The site on human RNA-binding protein 26 (RBM26) posed a mixed chemical problem. It consisted largely of loops, where charged and polar side chains lay beside aliphatic and aromatic ones. An antibody covering such a surface has to bury the nonpolar groups while compensating the polar ones for the water they lose.

Target sequence: TKLELRKVPPELNNISKLNEHFSRFGTLVNLQVAYNGDPEGALIQFATYEEAKKAISSTEAVLNNRFIKVYWHRE

Starting antibody Fv: VH: QVQLQESGAGLVKPSETLSLTCGVAGGSFSNYYWSWIRQPPGKGLEWIGEIYHSGSTRYNPSLKSRVTISVDTSKSQFSLKLSSVTAADTAVYYCARSPFYSYTDMFWFDYWGQGTLVTVSS VL: DIQMTQSPSILSASVGDRVTITCRASQSIDSILAWYQQKPGKAPTLVIYDASSLESGVPSRFSGTESGTEFTLTISSLQPDDFATYYCQQYVRYPLTFGQGTKLEIK

In silico complex, binder last:
Amino acid sequence: TKLELRKVPPELNNISKLNEHFSRFGTLVNLQVAYNGDPEGALIQFATYEEAKKAISSTEAVLNNRFIKVYWHRE
Amino acid sequence: QVQLQESGAGLVKPSETLSLTCGVAGGSFSNYYWSWIRQPPGKGLEWIGEIYHSGSTRYNPSLKSRVTISVDTSKSQFSLKLSSVTAADTAVYYCARSPFYSYTDMFWFDYWGQGTLVTVSS
Amino acid sequence: DIQMTQSPSILSASVGDRVTITCRASQSIDSILAWYQQKPGKAPTLVIYDASSLESGVPSRFSGTESGTEFTLTISSLQPDDFATYYCQQYVRYPLTFGQGTKLEIK
């Protein structure tokens, strides 16, 4: 249910911006900016797997920035 | 096989608007970014901006106030308008394609048009 | 913005020579760099992507390497078809930027 972002420009890597984009796919239960000490990283957790799958399968660029990468999070 | 072709007026007067169209043949228009790139004679390449099939745009900050890129998916075309041109805008203008996948770094330009020279002169 | 600085601006060489062209990024871009070849009057064509991966149809005499923020395009044995201008390009963040170019000329 968790997605990891990389290459997020620091000026876009904030709770407001990430919530604005990702809430379109479902209910966010956790959102961490600068994840794991990476100022360009973030963690997005949805309530369900289907919501997370919808988000990662989207053909739209995250925050209108096609260089931001989305991965399934590995514990 | 994808082919891109620029078209538009090759001579534009100062202070007027440069307008170009890129026609895309032989491939899908969806799920690609479509860019305009220019090259002044004898000089290097400058990325102008891009558009996604949805209409979402991103522009080079150096030109942002003067650039509009638009798309007509029914005609498989996208266009460039550059306003208030000066002699500094004289260049060969290219259209180009780059793929997009959120999970890869495949963002180079895989197909280019042949380029069209636009001269800004009174 | 990420500045891409190429050297040399002009490189004179003979058929059969081994040549190297350098591109330095003003900040880290990982391996997210392409090399393009451009002949007079023609559009650029992709040679190398992801710093070191050869594009389909490009001869194996072309190679790319990286060290930190420096990227190198090498042609191991120069052929007549290789005389052109070469550009590097980063695609890690907006705006997309190119090096100023290296013209490879016949000596």
């Amino acid at each position: 249910t968790k997605l990891e972002l990389r290459k997020v420009p620091p000026e876009l890597n904030n709770i407001s911006k990430l919530n604005e984009h990702f809430s379109r796919f479902g209910t966010l239960v956790n959102l961490q900016v600068a994840y794991n000490g990476d100022p360009e990283g973030a963690l997005i957790q949805f309530a369900t797997y289907e919501e997370a799958k919808k988000a990662i399968s989207s053909t739209e660029a995250v925050l209108n920035n096609r260089f931001i990468k989305v991965y399934w999070h590995r514990e | 096989q994808v082919q891109l072709q620029e078209s538009g007026a090759g001579l534009v007067k100062p202070s007027e608007t440069l307008s170009l169209t890129c026609g895309v043949a032989g491939g899908s228009f969806s799920n690609y970014y479509w860019s305009w790139i220019r090259q002044p004679p004898g000089k290097g390449l400058e990325w102008i901006g891009e558009i996604y099939h949805s209409g979402s745009t991103r522009y080079n900050p150096s030109l942002k106030s003067r650039v509009t890129i638009s798309v007509d998916t029914s005609k498989s075309q996208f266009s460039l308008k550059l306003s208030s041109v000066t002699a500094a805008d004289t260049a060969v203008y290219y259209c180009a394609r780059s793929p997009f996948y959120s999970y890869t770094d495949m963002f180079w330009f895989d197909y280019w048009g042949q380029g069209t020279l636009v001269t800004v002169s009174s | 913005d990420i500045q891409m600085t190429q050297s040399p601006s002009i490189l004179s060489a003979s058929v059969g020579d081994r040549v190297t062209i350098t591109c330095r990024a003003s900040q880290s871009i990982d391996s997210i760099l392409a090399w393009y070849q451009q002949k007079p009057g023609k559009a650029p064509t992709l040679v190398i992507y992801d710093a070191s991966s050869l594009e389909s149809g490009v001869p194996s005499r072309f190679s790319g390497t990286e060290s930190g923020t420096e990227f190198t395009l090498t042609i191991s044995s120069l052929q007549p078809d290789d005389f052109a201008t070469y550009y590097c390009q980063q695609y890690v963040r907006y705006p997309l930027t190119f090096g100023q170019g290296t013209k490879l000329e016949i000596k």

All structures and binding outcomes described here were computed, and none came from an experiment. Residues are numbered sequentially along each chain rather than by an antibody scheme, and binder residues are labelled heavy or light.

## Trial 1: light L96W

Light L96W, in CDR-L3, was predicted to be deleterious relative to the starting design. Neither version could be placed reliably on the target, so no contacts explained why the bulky indole fared worse than leucine. The starting design remained the template, meaning the best variant so far and the basis for the next change.

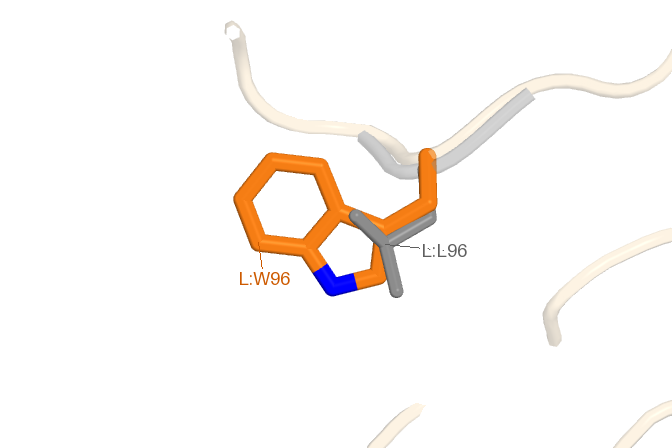
Light L96W, with the old binder laid onto the new pose, the old side chain gray and the new one orange; target residues, blue in close-ups, are too distant to be drawn here. In every panel, a dashed line is a polar contact in that particular model; some don't hold up in repeat predictions, and the text doesn't count them.

## Trial 2: heavy F107H

Heavy F107H, in CDR-H3, lowered predicted affinity. Histidine offered a smaller, more polar ring, but the binding mode was uncertain both before and after, leaving no structural explanation. The change was dropped.

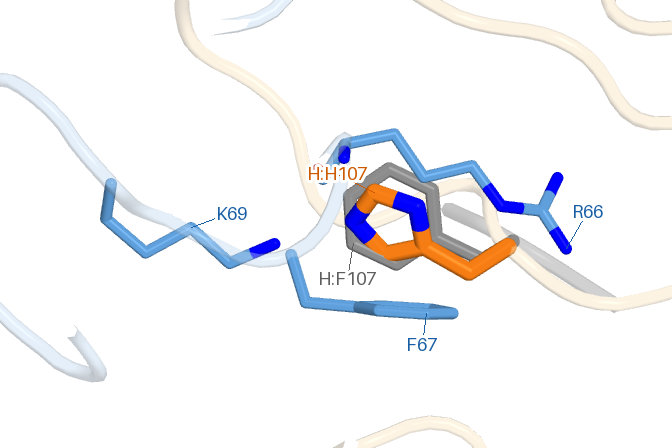
Heavy F107H with target Arg66, Phe67 and Lys69.

## Trial 3: heavy F107G

Heavy F107G was predicted to be advantageous and became the template. The antibody now had a credible placement, in which heavy Gly107 only grazed target Arg66. Since glycine contributed so little contact itself, the gain probably came from removing an obstructing side chain or letting CDR-H3 adopt a different backbone shape.

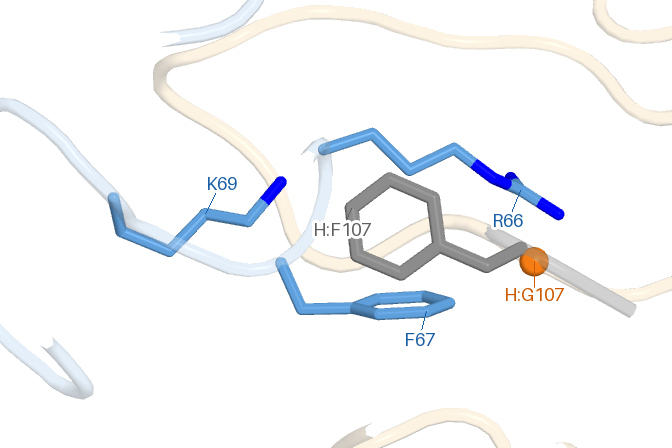
Heavy F107G with target Arg66, Phe67 and Lys69.

## Trial 4: heavy E50Q

With heavy E50Q, in CDR-H2, predicted affinity fell steeply. Heavy Glu50 had rested against target Arg66 and formed a salt bridge with it, whereas the glutamine variant had no dependable binding mode. Glutamine is close to glutamate in size but neutral, which suggested that the negative charge was what mattered. The template kept its glutamate.

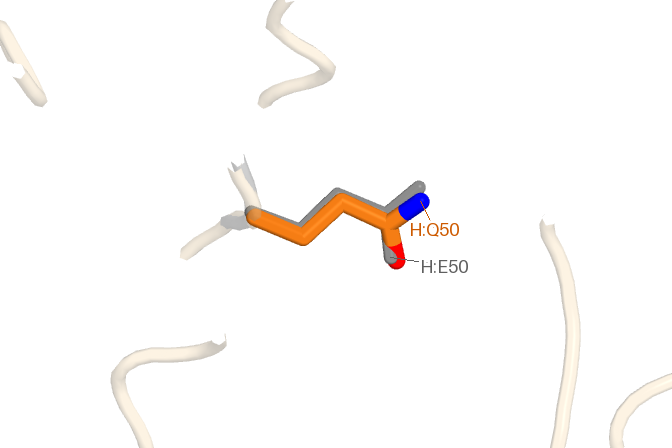
Heavy E50Q, with the old binder overlaid on the new pose and no target residue near enough to draw.

## Trial 5: heavy G107R

Heavy G107R was predicted to be severely damaging and was discarded. Glycine had sat at the edge of target Arg66, and with arginine the complex became ill defined. Charge repulsion may have contributed, but phenylalanine and histidine had also done worse than glycine. Limited room or a need for backbone freedom would fit all four residues.

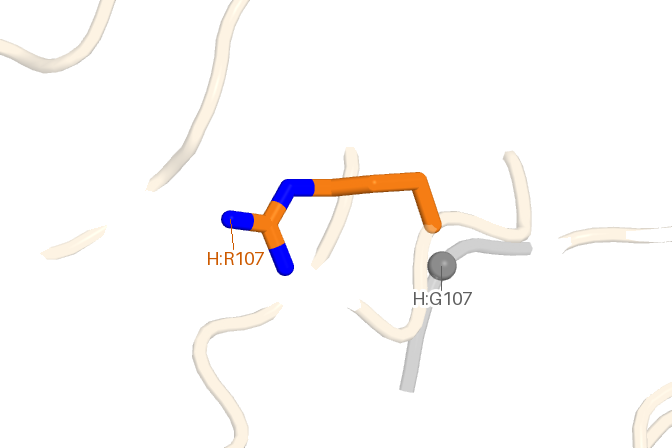
Heavy G107R, with the old binder superposed on the new pose and no target residue within drawing range.

## Trial 6: heavy F100M

For heavy F100M, in CDR-H3, predicted affinity was much lower. Heavy Phe100 had lain against target Ala61 and Arg66, while the methionine variant could not be positioned with confidence. Both side chains are hydrophobic, so the rigid, flat ring probably supplied a fit that a flexible chain could not. Phenylalanine stayed.

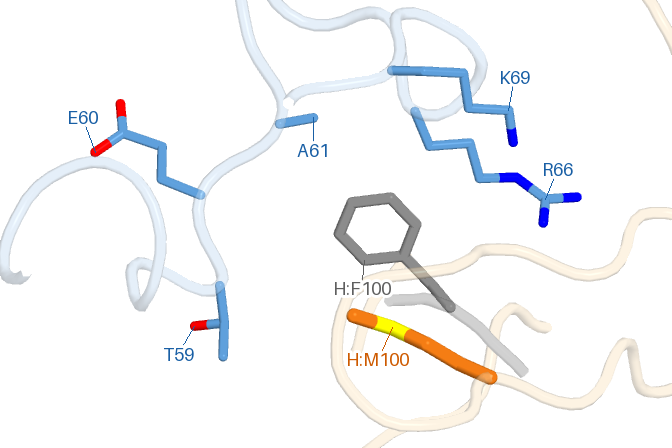
Heavy F100M with target Thr59, Glu60, Ala61, Arg66 and Lys69.

## Trial 7: heavy M106N

After heavy M106N, in CDR-H3, predicted affinity rose sharply, and the change entered the template. Methionine had only brushed target Arg66 and Phe67. Asparagine hydrogen-bonded to both the backbone and the side chain of that arginine, and its short amide probably suited this polar spot better than a loosely held thioether.

Other contacts shifted too. Heavy Phe100 gained packing with target Thr59, and heavy Tyr103 with target Ile56 and Ser58. Heavy Glu50 lost its packing against target Arg66, and backbone hydrogen bonds from heavy Tyr101 and Ser102 to target Lys69 and Val70, respectively, disappeared.

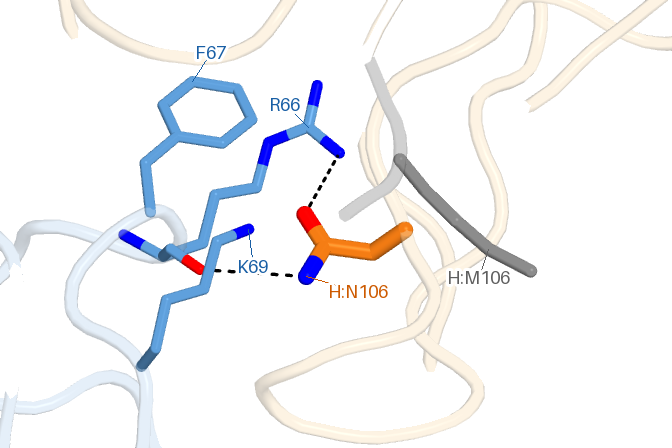
Heavy M106N with target Arg66, Phe67 and Lys69.

## Trial 8: heavy Y103N + light I32E

Heavy Y103N + light I32E was predicted to be deleterious. Heavy Tyr103, in CDR-H3, had covered target Ile56, Ser58, Glu60, Ala61, Val62, Lys69 and Val70 and hydrogen-bonded to the Glu60 backbone. Asparagine there packed only against target Tyr71. In CDR-L1, light Glu32 formed a salt bridge with target Lys69, which isoleucine had scarcely reached.

Heavy Glu50 and Tyr52 gained packing, while heavy Phe100 and Thr104 lost some. The new ion pair apparently could not repay the loss of the tyrosine, although neither change was tested alone. Neither was kept.

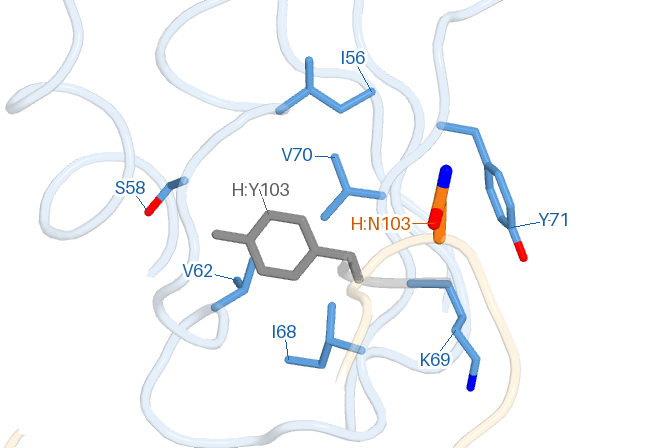
Heavy Y103N with target Ile56, Ser58, Val62 and Ile68 through Tyr71.

## Trial 9: heavy Y33Q + S98D + Y103S

Heavy Y33Q + S98D + Y103S gave far lower predicted affinity, leaving the template as it was. Heavy Tyr33, in CDR-H1, had leaned on target Arg66, and heavy Ser98, in CDR-H3, had hydrogen-bonded to it. With both replaced and the broad contact surface of heavy Tyr103 gone, no trustworthy pose emerged. Losing two aromatic rings was a plausible cause, but the effect of each change, including the added aspartate, could not be separated.

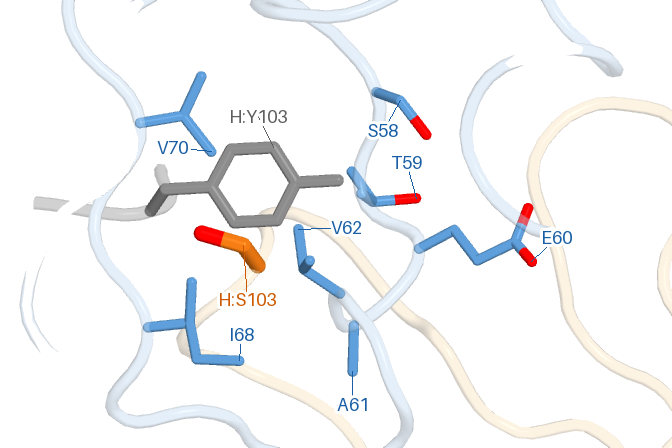
Heavy Y103S with target Ser58 through Val62, Ile68 and Val70.

## Trial 10: heavy Y103W + light I32Q

The pair heavy Y103W + light I32Q was predicted to be strongly damaging and was set aside. In place of the tyrosine's close packing and hydrogen bond, tryptophan merely skimmed target Ile56, Ser57, Val70 and Tyr71. Light Gln32 hydrogen-bonded to target Lys7, replacing a faint contact with target Lys69.

Heavy Thr104 lost its packing with target Lys69 and Tyr71, and the contacts of heavy Tyr52 and Phe100 shifted around target Thr59 and Glu60. This suggested a displaced interface, which could have come from either change or from their combination.

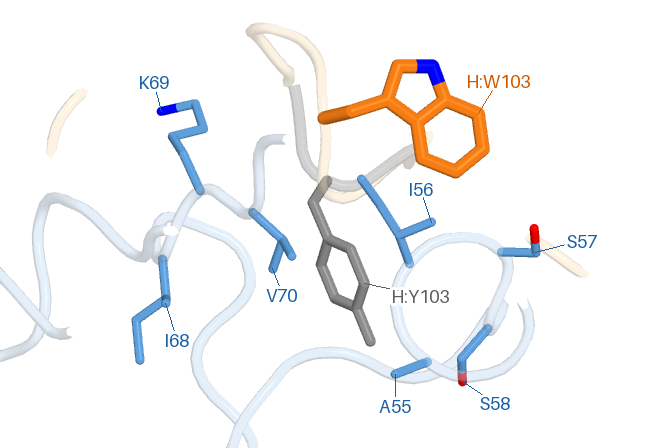
Heavy Y103W with target Ala55 through Ser58 and Ile68 through Val70.

## Trial 11: heavy R58N + light I32W + light V92D

Heavy R58N + light I32W + light V92D was predicted to be beneficial, and all three changes were carried forward. In CDR-H2, heavy Asn58 preserved the hydrogen bond that arginine had made to the backbone of target Asn64. Light Trp32 turned a marginal contact with target Lys69 into real packing. In CDR-L3, light Asp92 lay against target Lys7 as valine had, and added a salt bridge. The backbone of heavy Tyr103 also gained a hydrogen bond to target Lys69.

Lysine offers both a hydrocarbon stem for a ring to cover and a charged tip for a carboxylate to pair with. Both interactions may have helped, but no single change could be credited.

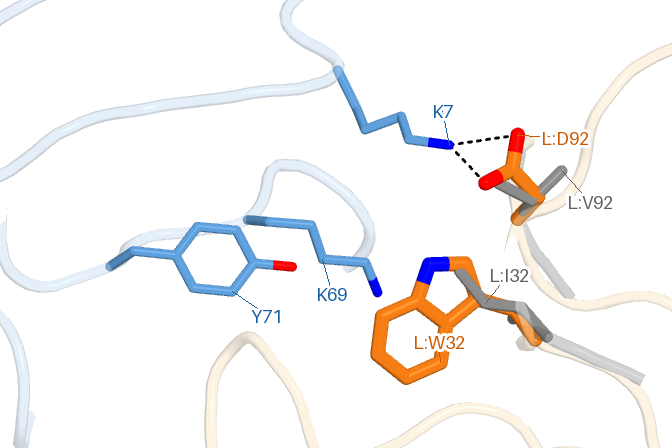
Light V92D + I32W with target Lys7, Lys69 and Tyr71.

## Trial 12: heavy Y103W

Heavy Y103W on its own was predicted to be neutral, so the template retained tyrosine. Tryptophan covered the same target residues and kept the backbone hydrogen bond to target Lys69, while exchanging a bond to the backbone of target Glu60 for one to that of Ile56. Heavy Asn106 gained packing with target Phe67, and heavy Asn31 and Phe100 lost contact with target Thr59.

Tryptophan could therefore fit here. The drop in trial 10 probably depended on the accompanying glutamine or on the earlier template.

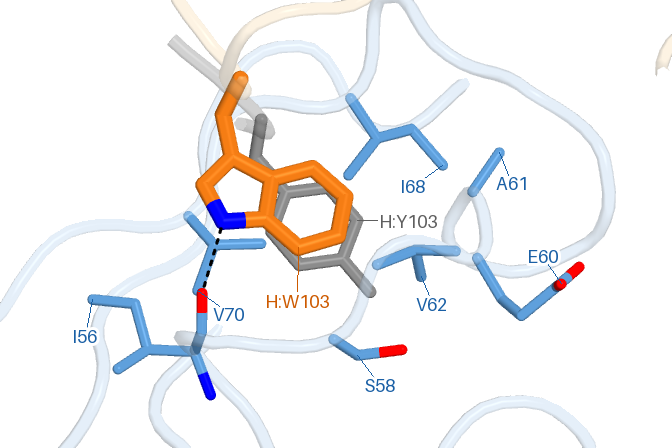
Heavy Y103W with target Ile56, Ser58, Glu60, Ala61, Val62, Ile68 and Val70.

## Trial 13: heavy N58H + F100Y + N106L

With heavy N58H + F100Y + N106L, predicted affinity fell, and none of the changes was adopted. Heavy His58 kept the bond to the backbone of target Asn64 and added packing. Heavy Tyr100 retained most of the phenylalanine's contacts but lost target Glu60. Heavy Leu106 sat against target Arg66 and Phe67 without the asparagine's hydrogen bonds.

Elsewhere, hydrogen bonds were both gained and lost. A need for polarity at heavy position 106 would agree with trial 7, though this trial did not isolate it.

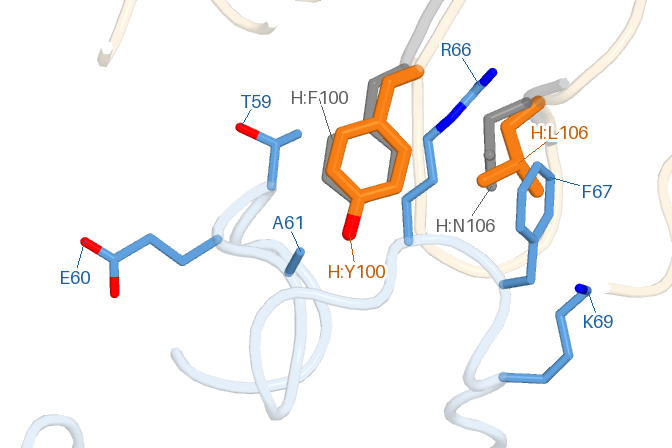
Heavy F100Y + N106L with target Thr59, Glu60, Ala61, Arg66, Phe67 and Lys69.

## Trial 14: heavy T104W

Heavy T104W, in CDR-H3, was predicted to be tolerated, with no clear gain. Threonine had contacted target Lys69 and Tyr71, whereas tryptophan contacted target Ile56 and Tyr71. The salt bridge between light Arg93 and target Glu40 was lost. The larger ring seemed only to trade one contact for another, and threonine stayed.

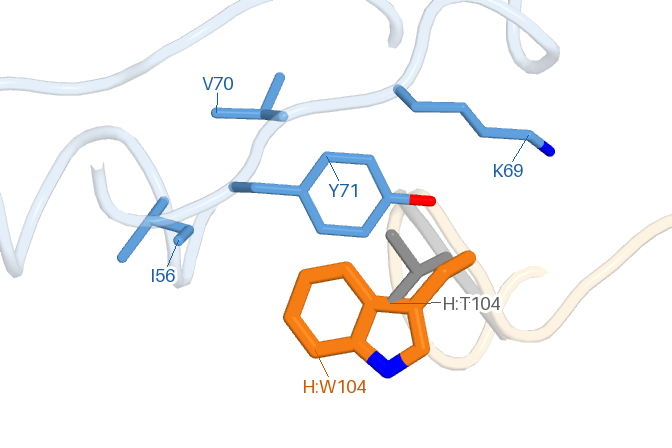
Heavy T104W with target Ile56, Lys69, Val70 and Tyr71.

## The resulting design

The best variant overall was that of trial 11, which differed from the start by heavy R58N + M106N + F107G and light I32W + V92D. Its predicted affinity was far higher than that of the starting design, and its interface was modelled with confidence.

Final sequences: VH: QVQLQESGAGLVKPSETLSLTCGVAGGSFSNYYWSWIRQPPGKGLEWIGEIYHSGSTNYNPSLKSRVTISVDTSKSQFSLKLSSVTAADTAVYYCARSPFYSYTDNGWFDYWGQGTLVTVSS VL: DIQMTQSPSILSASVGDRVTITCRASQSIDSWLAWYQQKPGKAPTLVIYDASSLESGVPSRFSGTESGTEFTLTISSLQPDDFATYYCQQYDRYPLTFGQGTKLEIK

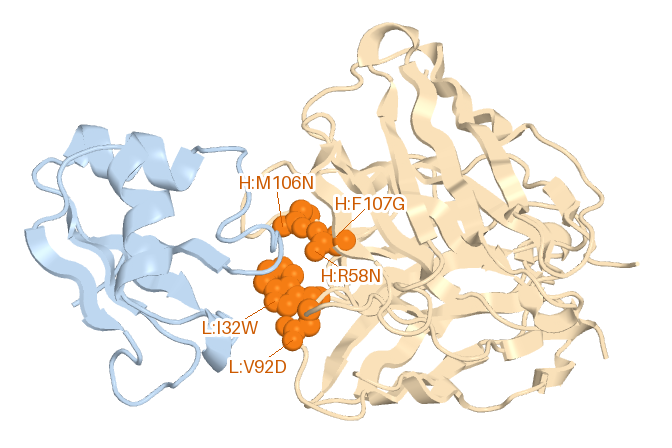
The whole final complex, with the target pale blue, the binder pale orange and side chains that differ from the start shown as orange spheres.

## What the predictions favored

The predictions favored surrounding target Arg66 with complementary groups: a carboxylate at heavy 50, a short amide at heavy 106 and an aromatic ring at heavy 100, accompanied by heavy Tyr33 and Ser98. Glycine was the best residue tried at heavy 107. At heavy 103, a large aromatic side chain covered the patch around target Ile56, Val62 and Val70, with tyrosine and tryptophan comparable in the final template.

On the light chain, the favored combination placed tryptophan at 32 against target Lys69 and aspartates at 30 and 92 beside target Lys7, while light Tyr91, Tyr94 and Leu96 gathered around target Phe67.

The predictions argued against neutralizing heavy Glu50, adding bulk at heavy 107 or replacing heavy Phe100 with a flexible chain. They also disfavored a hydrophobic residue at heavy 106 and, less certainly, a small polar one at heavy 103 or tryptophan at light 96. Extra size at heavy 104 brought no predicted benefit.